The target is a protein from Actinomycetes annotated as a polyketide cyclase/dehydrase. Its binding site combines a helical stretch with several neighbouring loops. The binder is a helical minibinder of 89 residues.

Target sequence: MTVPIDPAEFLVTIKPKHTMYQTTVLDADPDTVWAEIRNVLNLVKILFGDTVGNSHWVDGGSPELVPSRYEFTMLQNQGLVQQEVAGRNEVDRSLTYRTLAPVLCLYDYVATYRVFPVTNEPGRSFLEYRREFMVTDDAAPEIVQGLMAMMDNQISVVRDYFAPPQQ

Starting binder: GDDDDDEEDREEFMEILRDMKANALSNRERLRRARRDDDDDELKKLIQDIFEYFRNRLRRRFGGNEELFERLTEQLALYFPILIYLVRR

Folding the sequences together gives this model.
Amino acid sequence: MTVPIDPAEFLVTIKPKHTMYQTTVLDADPDTVWAEIRNVLNLVKILFGDTVGNSHWVDGGSPELVPSRYEFTMLQNQGLVQQEVAGRNEVDRSLTYRTLAPVLCLYDYVATYRVFPVTNEPGRSFLEYRREFMVTDDAAPEIVQGLMAMMDNQISVVRDYFAPPQQ
Amino acid sequence: GDDDDDEEDREEFMEILRDMKANALSNRERLRRARRDDDDDELKKLIQDIFEYFRNRLRRRFGGNEELFERLTEQLALYFPILIYLVRR
């Protein structure tokens, strides 16, 4: 006789999960884009280069290993962010990374970016950037709004980075 | 009680963050110009000067509790680049 399992005992309190999904066309072919951002620390520099410091691989990590841990500081030598490349697929040109410790009010952060070709446009790419995360119960709305606004605009930063020089 | 003290500390920290945002906005054209001129040293100096001003405000208010001060400084360092990013866009 098997022990009865009450379905209500498997109900878990579900907190709202935030999701963000951004896309853009990039003015570079998929191999050119991927060659640069397959190393997530290059993407970190593209997104935060003016302020980010001390970006490096830790715990035996490297640009090639999966899983692979890295760290950087948001403001020169302060504001530590600890993350891990959780997956990389060279065929799909995709990378998944996650935050290992809370950053401000965000936790359980996981993101995936993927570079696609654009049909009949061999010099262009389509970038897909998906994020999922939790927000602490006591989060200040201003901080949440600022973080989401920054993350939403980051797709434009990547687009501009790969744009040809403007006249 | 302790809950009231925590709420008061949070409100004071949020006031500092709002003032930091206002300061960054007042320096918006300097921040944008330093970026445009491709002068990384000037941009870094301006960002550092603003940050240190507000770090000193944290120290004056919270420096009596070193653990709290250090934790709030780390939060400030995580948040300030977000403000700079948004102000400059």

On the target, the helix running through Glu142 to Val157 presents Ile143, Leu147 and Met150, and another helix contributes Leu47 and Phe48. The loops supply Asp50 and Thr51, Met74 to Gln78, Leu104 to Leu106, and Asp138 to Ala140. The starting binder meets this surface mainly with its third helix.

All structures here are computed, and whether an edit helps or hurts binding is a prediction that no measurement has confirmed.

## Round 1: Y85N

Tyr85, on the binder's third helix, becomes asparagine. The tyrosine lies against the target's Met150, Asn153, Gln154 and Val157, and hydrogen-bonds to Asn153 and the nearby backbone.

The modelled interface deteriorates sharply, and the starting design remains the running best. The variant cannot be placed reliably, so its contacts are unknown. Asparagine is probably too short to span the surface the tyrosine covers.

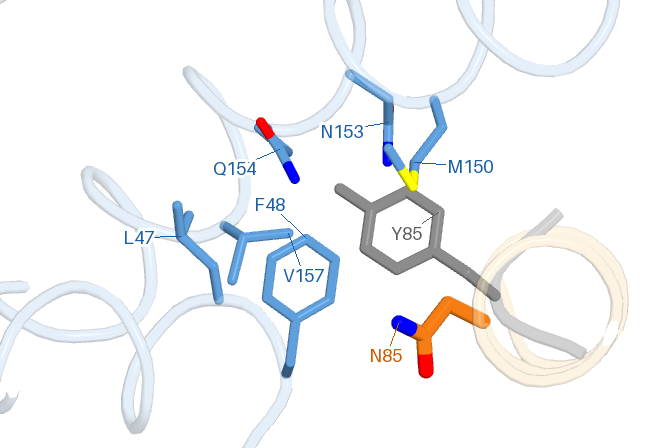
Y85N laid onto the earlier pose near the target's Met150, Asn153, Gln154 and Val157, with the old side chain gray, the new one orange and target residues blue. Each close-up shows one of several predicted models, with close polar atoms joined by dashes; the text goes by what most predictions agree on, which may be fewer bonds.

## Round 2: Y79Q

Glutamine replaces Tyr79, a third-helix residue that rests on the target's Leu104 and Ile143.

The edit is computed to be strongly unfavorable and is dropped. Again no trustworthy pose emerges. A flexible, polar side chain is plausibly a poor substitute for a broad ring against these aliphatic residues.

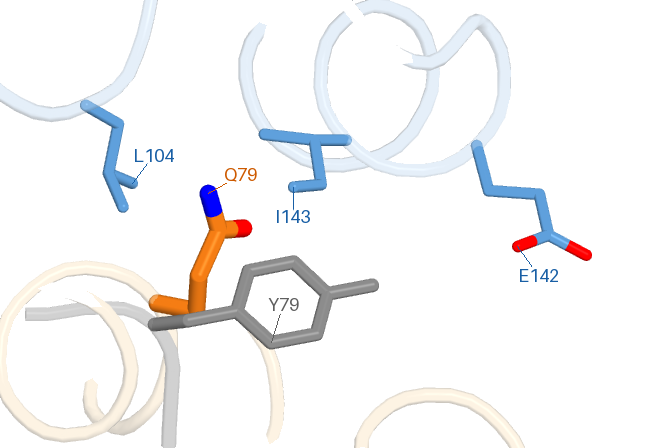
Y79Q laid onto the earlier pose, with the target's Leu104, Glu142 and Ile143.

## Round 3: P81V

Pro81, within the binder's third helix, becomes valine. The proline touches the target's Thr51, Met74 and Leu75.

The modelled interface improves, and P81V joins the running best. Valine keeps Met74 and Leu75 and trades Thr51 for Phe48. The binder's Tyr85 also reaches Phe48, though it gives up its hydrogen bonds to Asn153, and Tyr79 leaves Leu104. Valine likely suits this hydrophobic patch, and it restores a backbone NH, which may make the helix more regular.

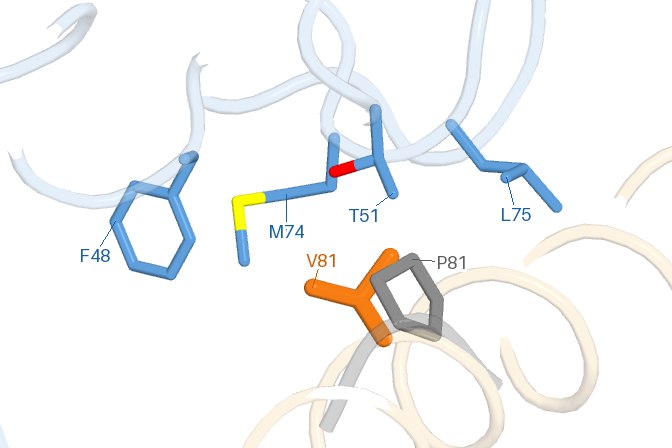
P81V among the target's Phe48, Thr51, Met74 and Leu75.

## Round 4: Y85N

Asparagine is tried at binder position 85 with Val81 in place. Here the tyrosine contacts the target's Phe48, Met150, Asn153, Gln154 and Val157.

The change is computed to be unfavorable, so the tyrosine stays. Of those partners, asparagine retains only Met150, which supports the idea that it lacks reach.

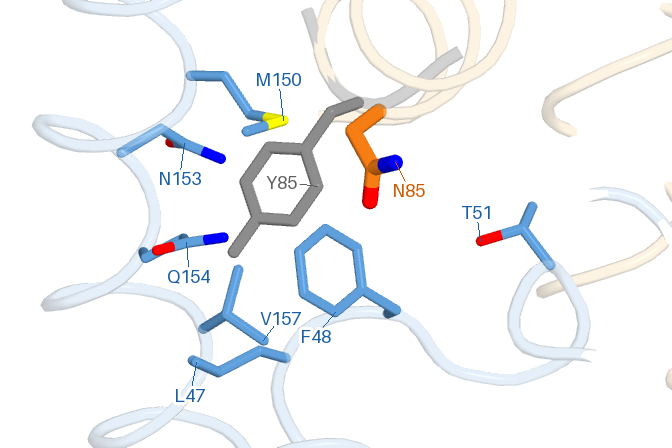
Y85N with the target's Phe48, Met150, Asn153, Gln154 and Val157.

## Round 5: E74D

Glu74 in the binder's third helix is shortened to aspartate. The glutamate touches the target's Gln78 and hydrogen-bonds to the backbone of Gly79 and Leu80.

The modelled interface is essentially unchanged, and the edit is not kept. Aspartate still bonds to the Gly79 backbone but lets go of Gln78 and Leu80. Either acid appears adequate beside this loop.

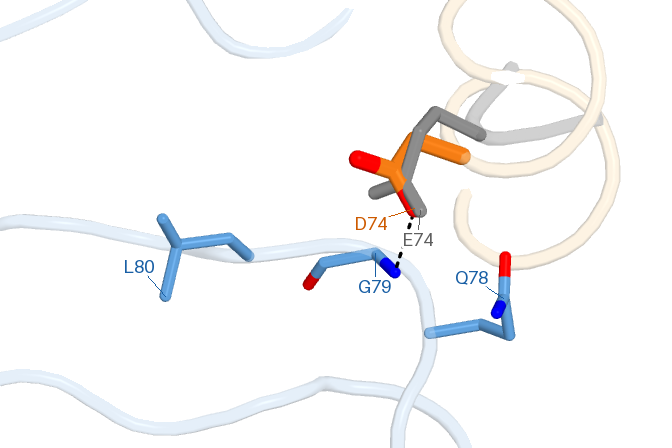
E74D beside the target's Gln78, Gly79 and Leu80.

## Round 6: Y79M

The binder's Tyr79, which in the running best leans on the target's Ile143, becomes methionine.

This is computed to be highly unfavorable and is discarded. Methionine touches both Ile143 and Glu142, but elsewhere the binder's Glu74 loses its backbone hydrogen bonds and Met14 leaves the target's Ala140. Since glutamine also does poorly here, the ring's shape and rigidity may matter more than hydrophobicity alone.

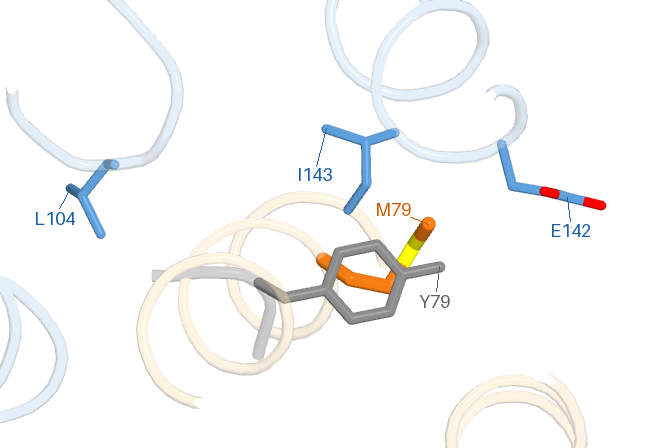
Y79M with the target's Leu104, Glu142 and Ile143.

## Round 7: R35Y

Arg35, in a binder loop, becomes tyrosine. It forms a salt bridge with the target's Asp50 in the starting design, but has no persistent partner in the running best.

The modelled interface deteriorates markedly, and the arginine is retained. Tyrosine only grazes Asp50, and the pose shifts: the binder's Arg71 and Gln75 engage the target's Asp138, while Glu74 loses its backbone bonds. Removing a positive charge near Asp50 could contribute, but the contacts do not explain so large an effect.

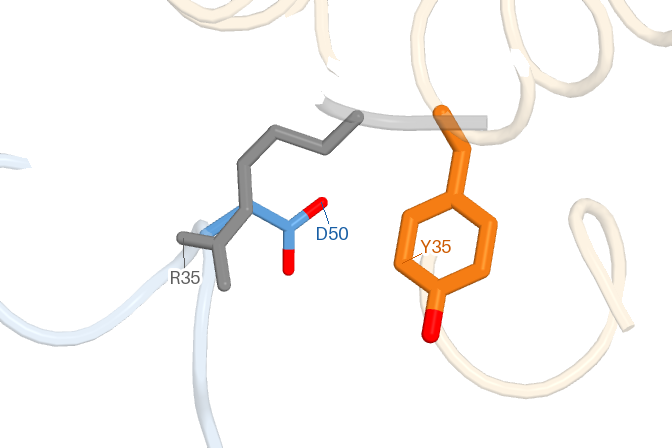
R35Y near the target's Asp50, with the old binder laid onto the new pose.

## Round 8: Y85Q

Glutamine takes the place of the binder's Tyr85, which spans the target's Phe48, Met150, Asn153, Gln154 and Val157.

The edit is computed to be roughly neutral, leaving the running best as it is. Glutamine touches Met150 and hydrogen-bonds to the backbone of the target's Leu47. It is one methylene longer than asparagine, and that reach may let a polar anchor compensate for lost packing. A ring is apparently not essential here.

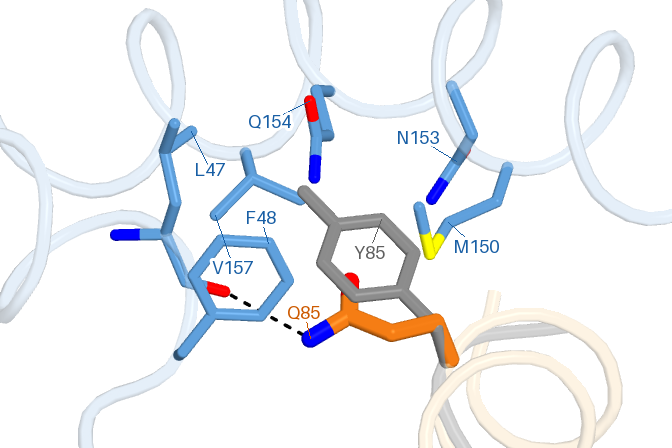
Y85Q with the target's Leu47, Phe48, Met150 and neighbouring residues.

## Round 9: F80V

Phe80, on the binder's third helix, becomes valine. The phenylalanine makes only glancing contact with the target's Leu75.

The modelled interface deteriorates, and the edit is set aside. Valine actually sits more firmly on Leu75, but the binder's Glu74 loses its backbone bonds and Met14 loses the target's Ala140. A smaller, β-branched residue may support the helix less well, particularly next to Val81.

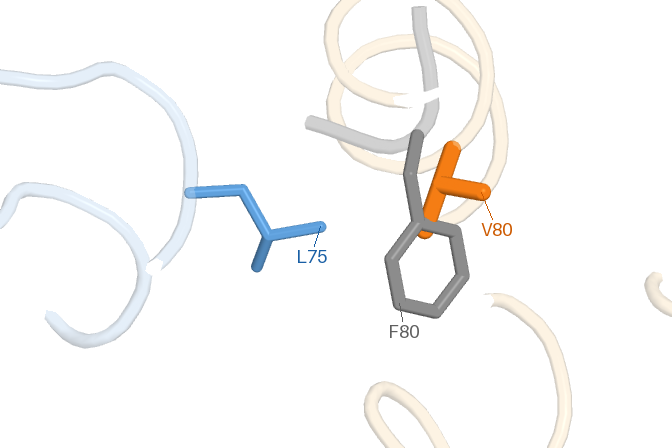
F80V next to the target's Leu75.

## Round 10: F80H

The binder's Phe80, still just brushing the target's Leu75, becomes histidine.

The substitution is computed to be favorable, and the running best now carries F80H along with P81V. Histidine itself only skims the target's Leu75 and Gln78, but the pose shifts. The binder's Lys44 meets Gln76, its Ile47 meets Leu75, and its Arg71 forms a salt bridge with Asp138, while Phe51 leaves Leu75.

A smaller, more polar ring may suit this edge of the site and let the binder reseat. The Arg71 bridge is unlikely to be the whole explanation, since it also appears with R35Y.

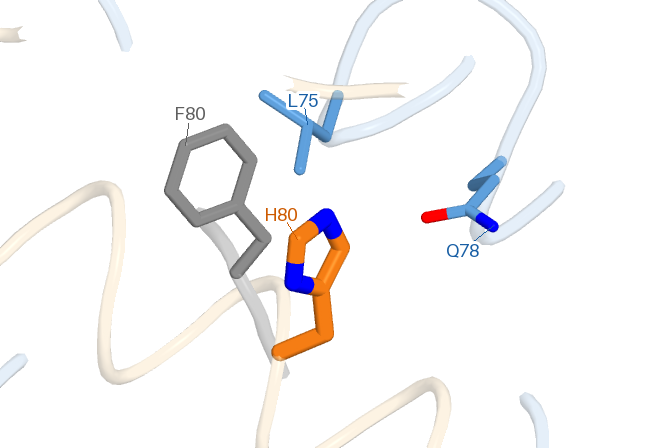
F80H beside the target's Leu75 and Gln78.

## Round 11: Y79M

Methionine is tried at binder position 79 in the shifted pose, where the tyrosine lies against the target's Glu142 and Ile143.

The modelled interface deteriorates, and Tyr79 stays. Methionine keeps the same partners, and the only contact lost is between the binder's Ala77 and the target's Leu104. The contacts say little about why, though a flat ring may again fit this surface better than a flexible chain.

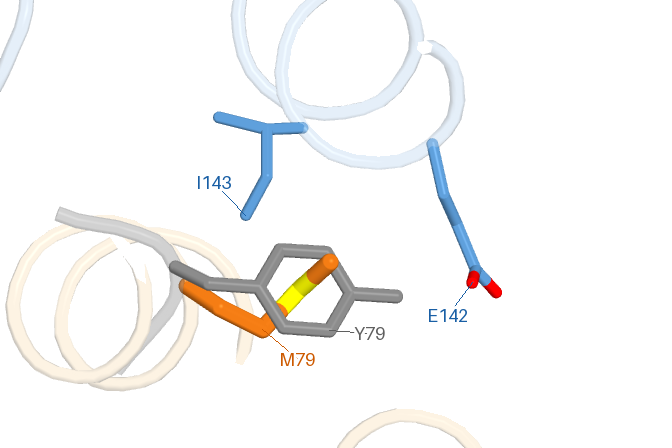
Y79M against the target's Glu142 and Ile143.

## Round 12: R89N

Arg89, the binder's C-terminal residue, becomes asparagine. The arginine touches the target's Asn153 and Val157.

The computed interface holds about level, and the edit is not adopted. Asparagine keeps Val157 and releases Asn153. With no salt bridge to lose, this terminal position probably contributes little.

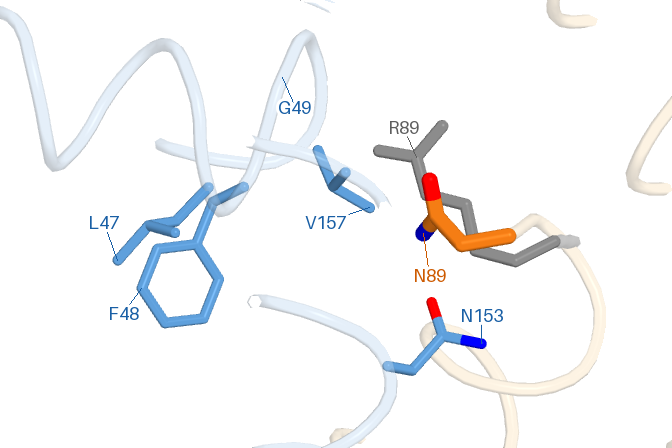
R89N with the target's Asn153, Val157 and nearby Leu47, Phe48 and Gly49.

## Round 13: Y85N

The binder's Tyr85 becomes asparagine, now alongside His80 and Val81. In this pose the tyrosine hydrogen-bonds to the target's Leu47 backbone and contacts Leu47, Phe48, Met150, Asn153 and Gln154.

The result is computed to be strongly unfavorable, and the running best stands. Asparagine keeps Met150 and hydrogen-bonds to the target's Thr51 instead, while the binder's Asp40 ends up near the like-charged Asp50 of the target. The new bond seems unable to replace the reach across to Leu47 that tyrosine and glutamine can provide.

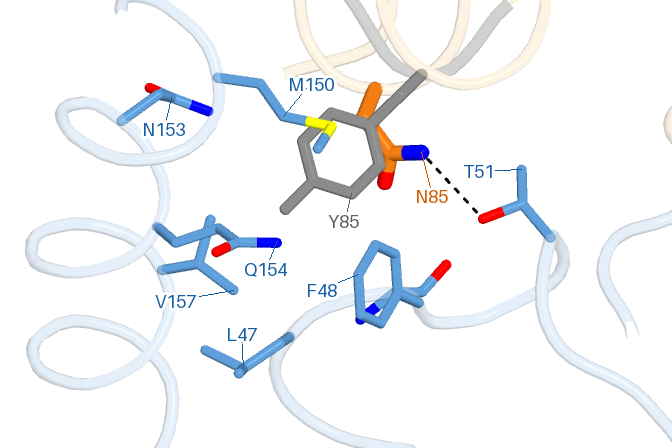
Y85N among the target's Leu47, Phe48, Thr51, Met150, Asn153 and Gln154.

## Round 14: Q75Y

Tyrosine replaces Gln75 on the binder's third helix. The glutamine nestles against the target's Cys105, Ala139 and Ile143 and hydrogen-bonds to the backbone of Asp138 and Ala140.

The modelled interface deteriorates steeply, so the glutamine is kept. Tyrosine touches Leu104 and Ile143 without making those bonds, the pose shifts, and the binder's Arg71 loses its salt bridge. The loop likely favors a slim amide that can both donate and accept hydrogen bonds over a bulky ring.

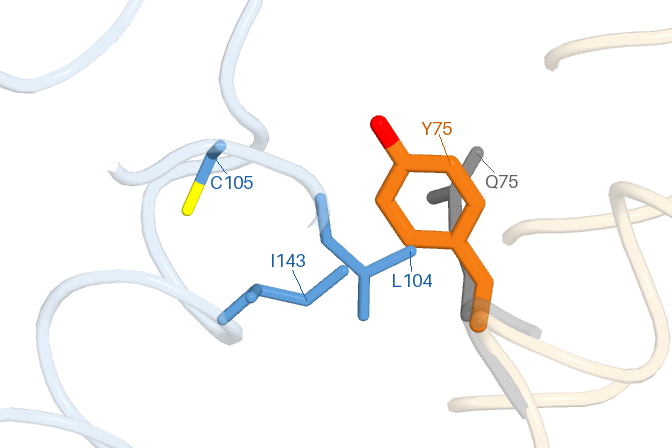
Q75Y near the target's Leu104, Cys105 and Ile143, with the old binder laid onto the new pose.

## Round 15: F13V

Phe13, in the binder's first helix, becomes valine. The phenylalanine has only marginal contact with the target's Ala140.

The edit is computed to be very unfavorable and goes no further. Valine has no lasting target contact, and the pose shifts, pulling the binder's Lys44 and Ile47 off the target's Gln76 and Leu75. So faint a direct contact hardly accounts for this, and the ring may instead help hold the binder's own helices together.

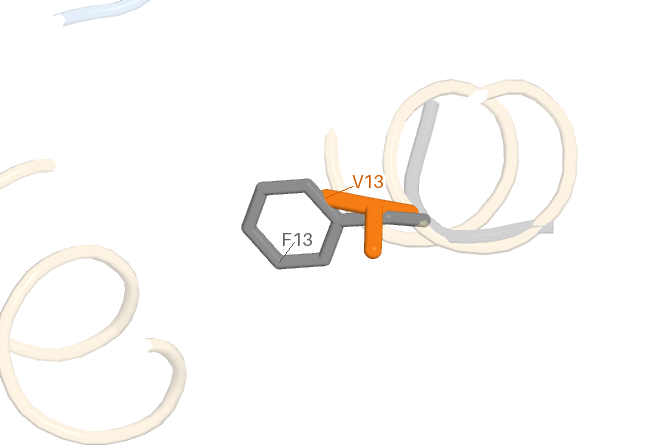
F13V with the old binder laid onto the new pose and no target residue close enough to draw.

## Round 16: R88I

Arg88, at the end of the binder's third helix, becomes isoleucine. The arginine forms a salt bridge with the target's Asp50.

The modelled interface deteriorates, and the edit is left out. Isoleucine merely brushes Asp50, and the binder's Leu78 loses the target's Leu147. The likeliest cause is that a hydrocarbon side chain cannot pair with the carboxylate.

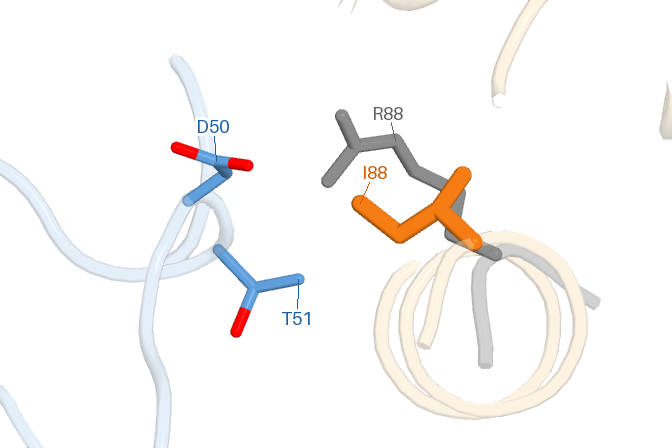
R88I beside the target's Asp50 and Thr51.

## The resulting design

The best design overall carries P81V and F80H. Its interface is confidently modelled and is predicted to improve on the starting one.

Final binder: GDDDDDEEDREEFMEILRDMKANALSNRERLRRARRDDDDDELKKLIQDIFEYFRNRLRRRFGGNEELFERLTEQLALYHVILIYLVRR

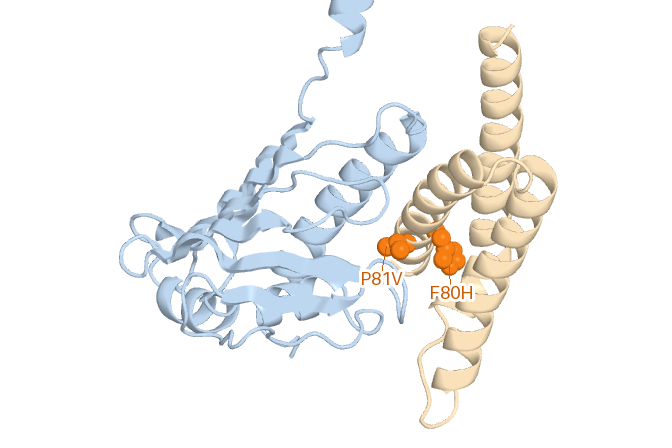
The whole final complex, with the target pale blue, the binder pale orange and the side chains changed by F80H and P81V as orange spheres.

## What this target wants

The predictions favor a helix that lays hydrophobic side chains along the site. In the final model, the binder's Leu78 and Ile82 cover the target's Leu104, Ile143 and Leu147 between them, although neither is varied here. Binder position 81 prefers valine to proline against Met74 and Leu75, and position 79 prefers tyrosine to methionine or glutamine against Ile143. Position 85 needs reach between the target's Met150 and Leu47: tyrosine serves, glutamine is comparable in the one background tried, and asparagine is consistently unfavorable.

Around that core, the predictions favor polar partners on the binder: Gln75 for the backbone of the target's Asp138 and Ala140, Arg88 for Asp50, and histidine over phenylalanine or valine at position 80. Positions 74 and 89 tolerate the shorter side chains tried.

The changes to avoid are a bulky ring at binder position 75 and a hydrophobic replacement for Arg88. The binder's Phe13 and Arg35 also deserve caution, because replacing either shifts the modelled pose at a large predicted cost despite their scant contact with the target.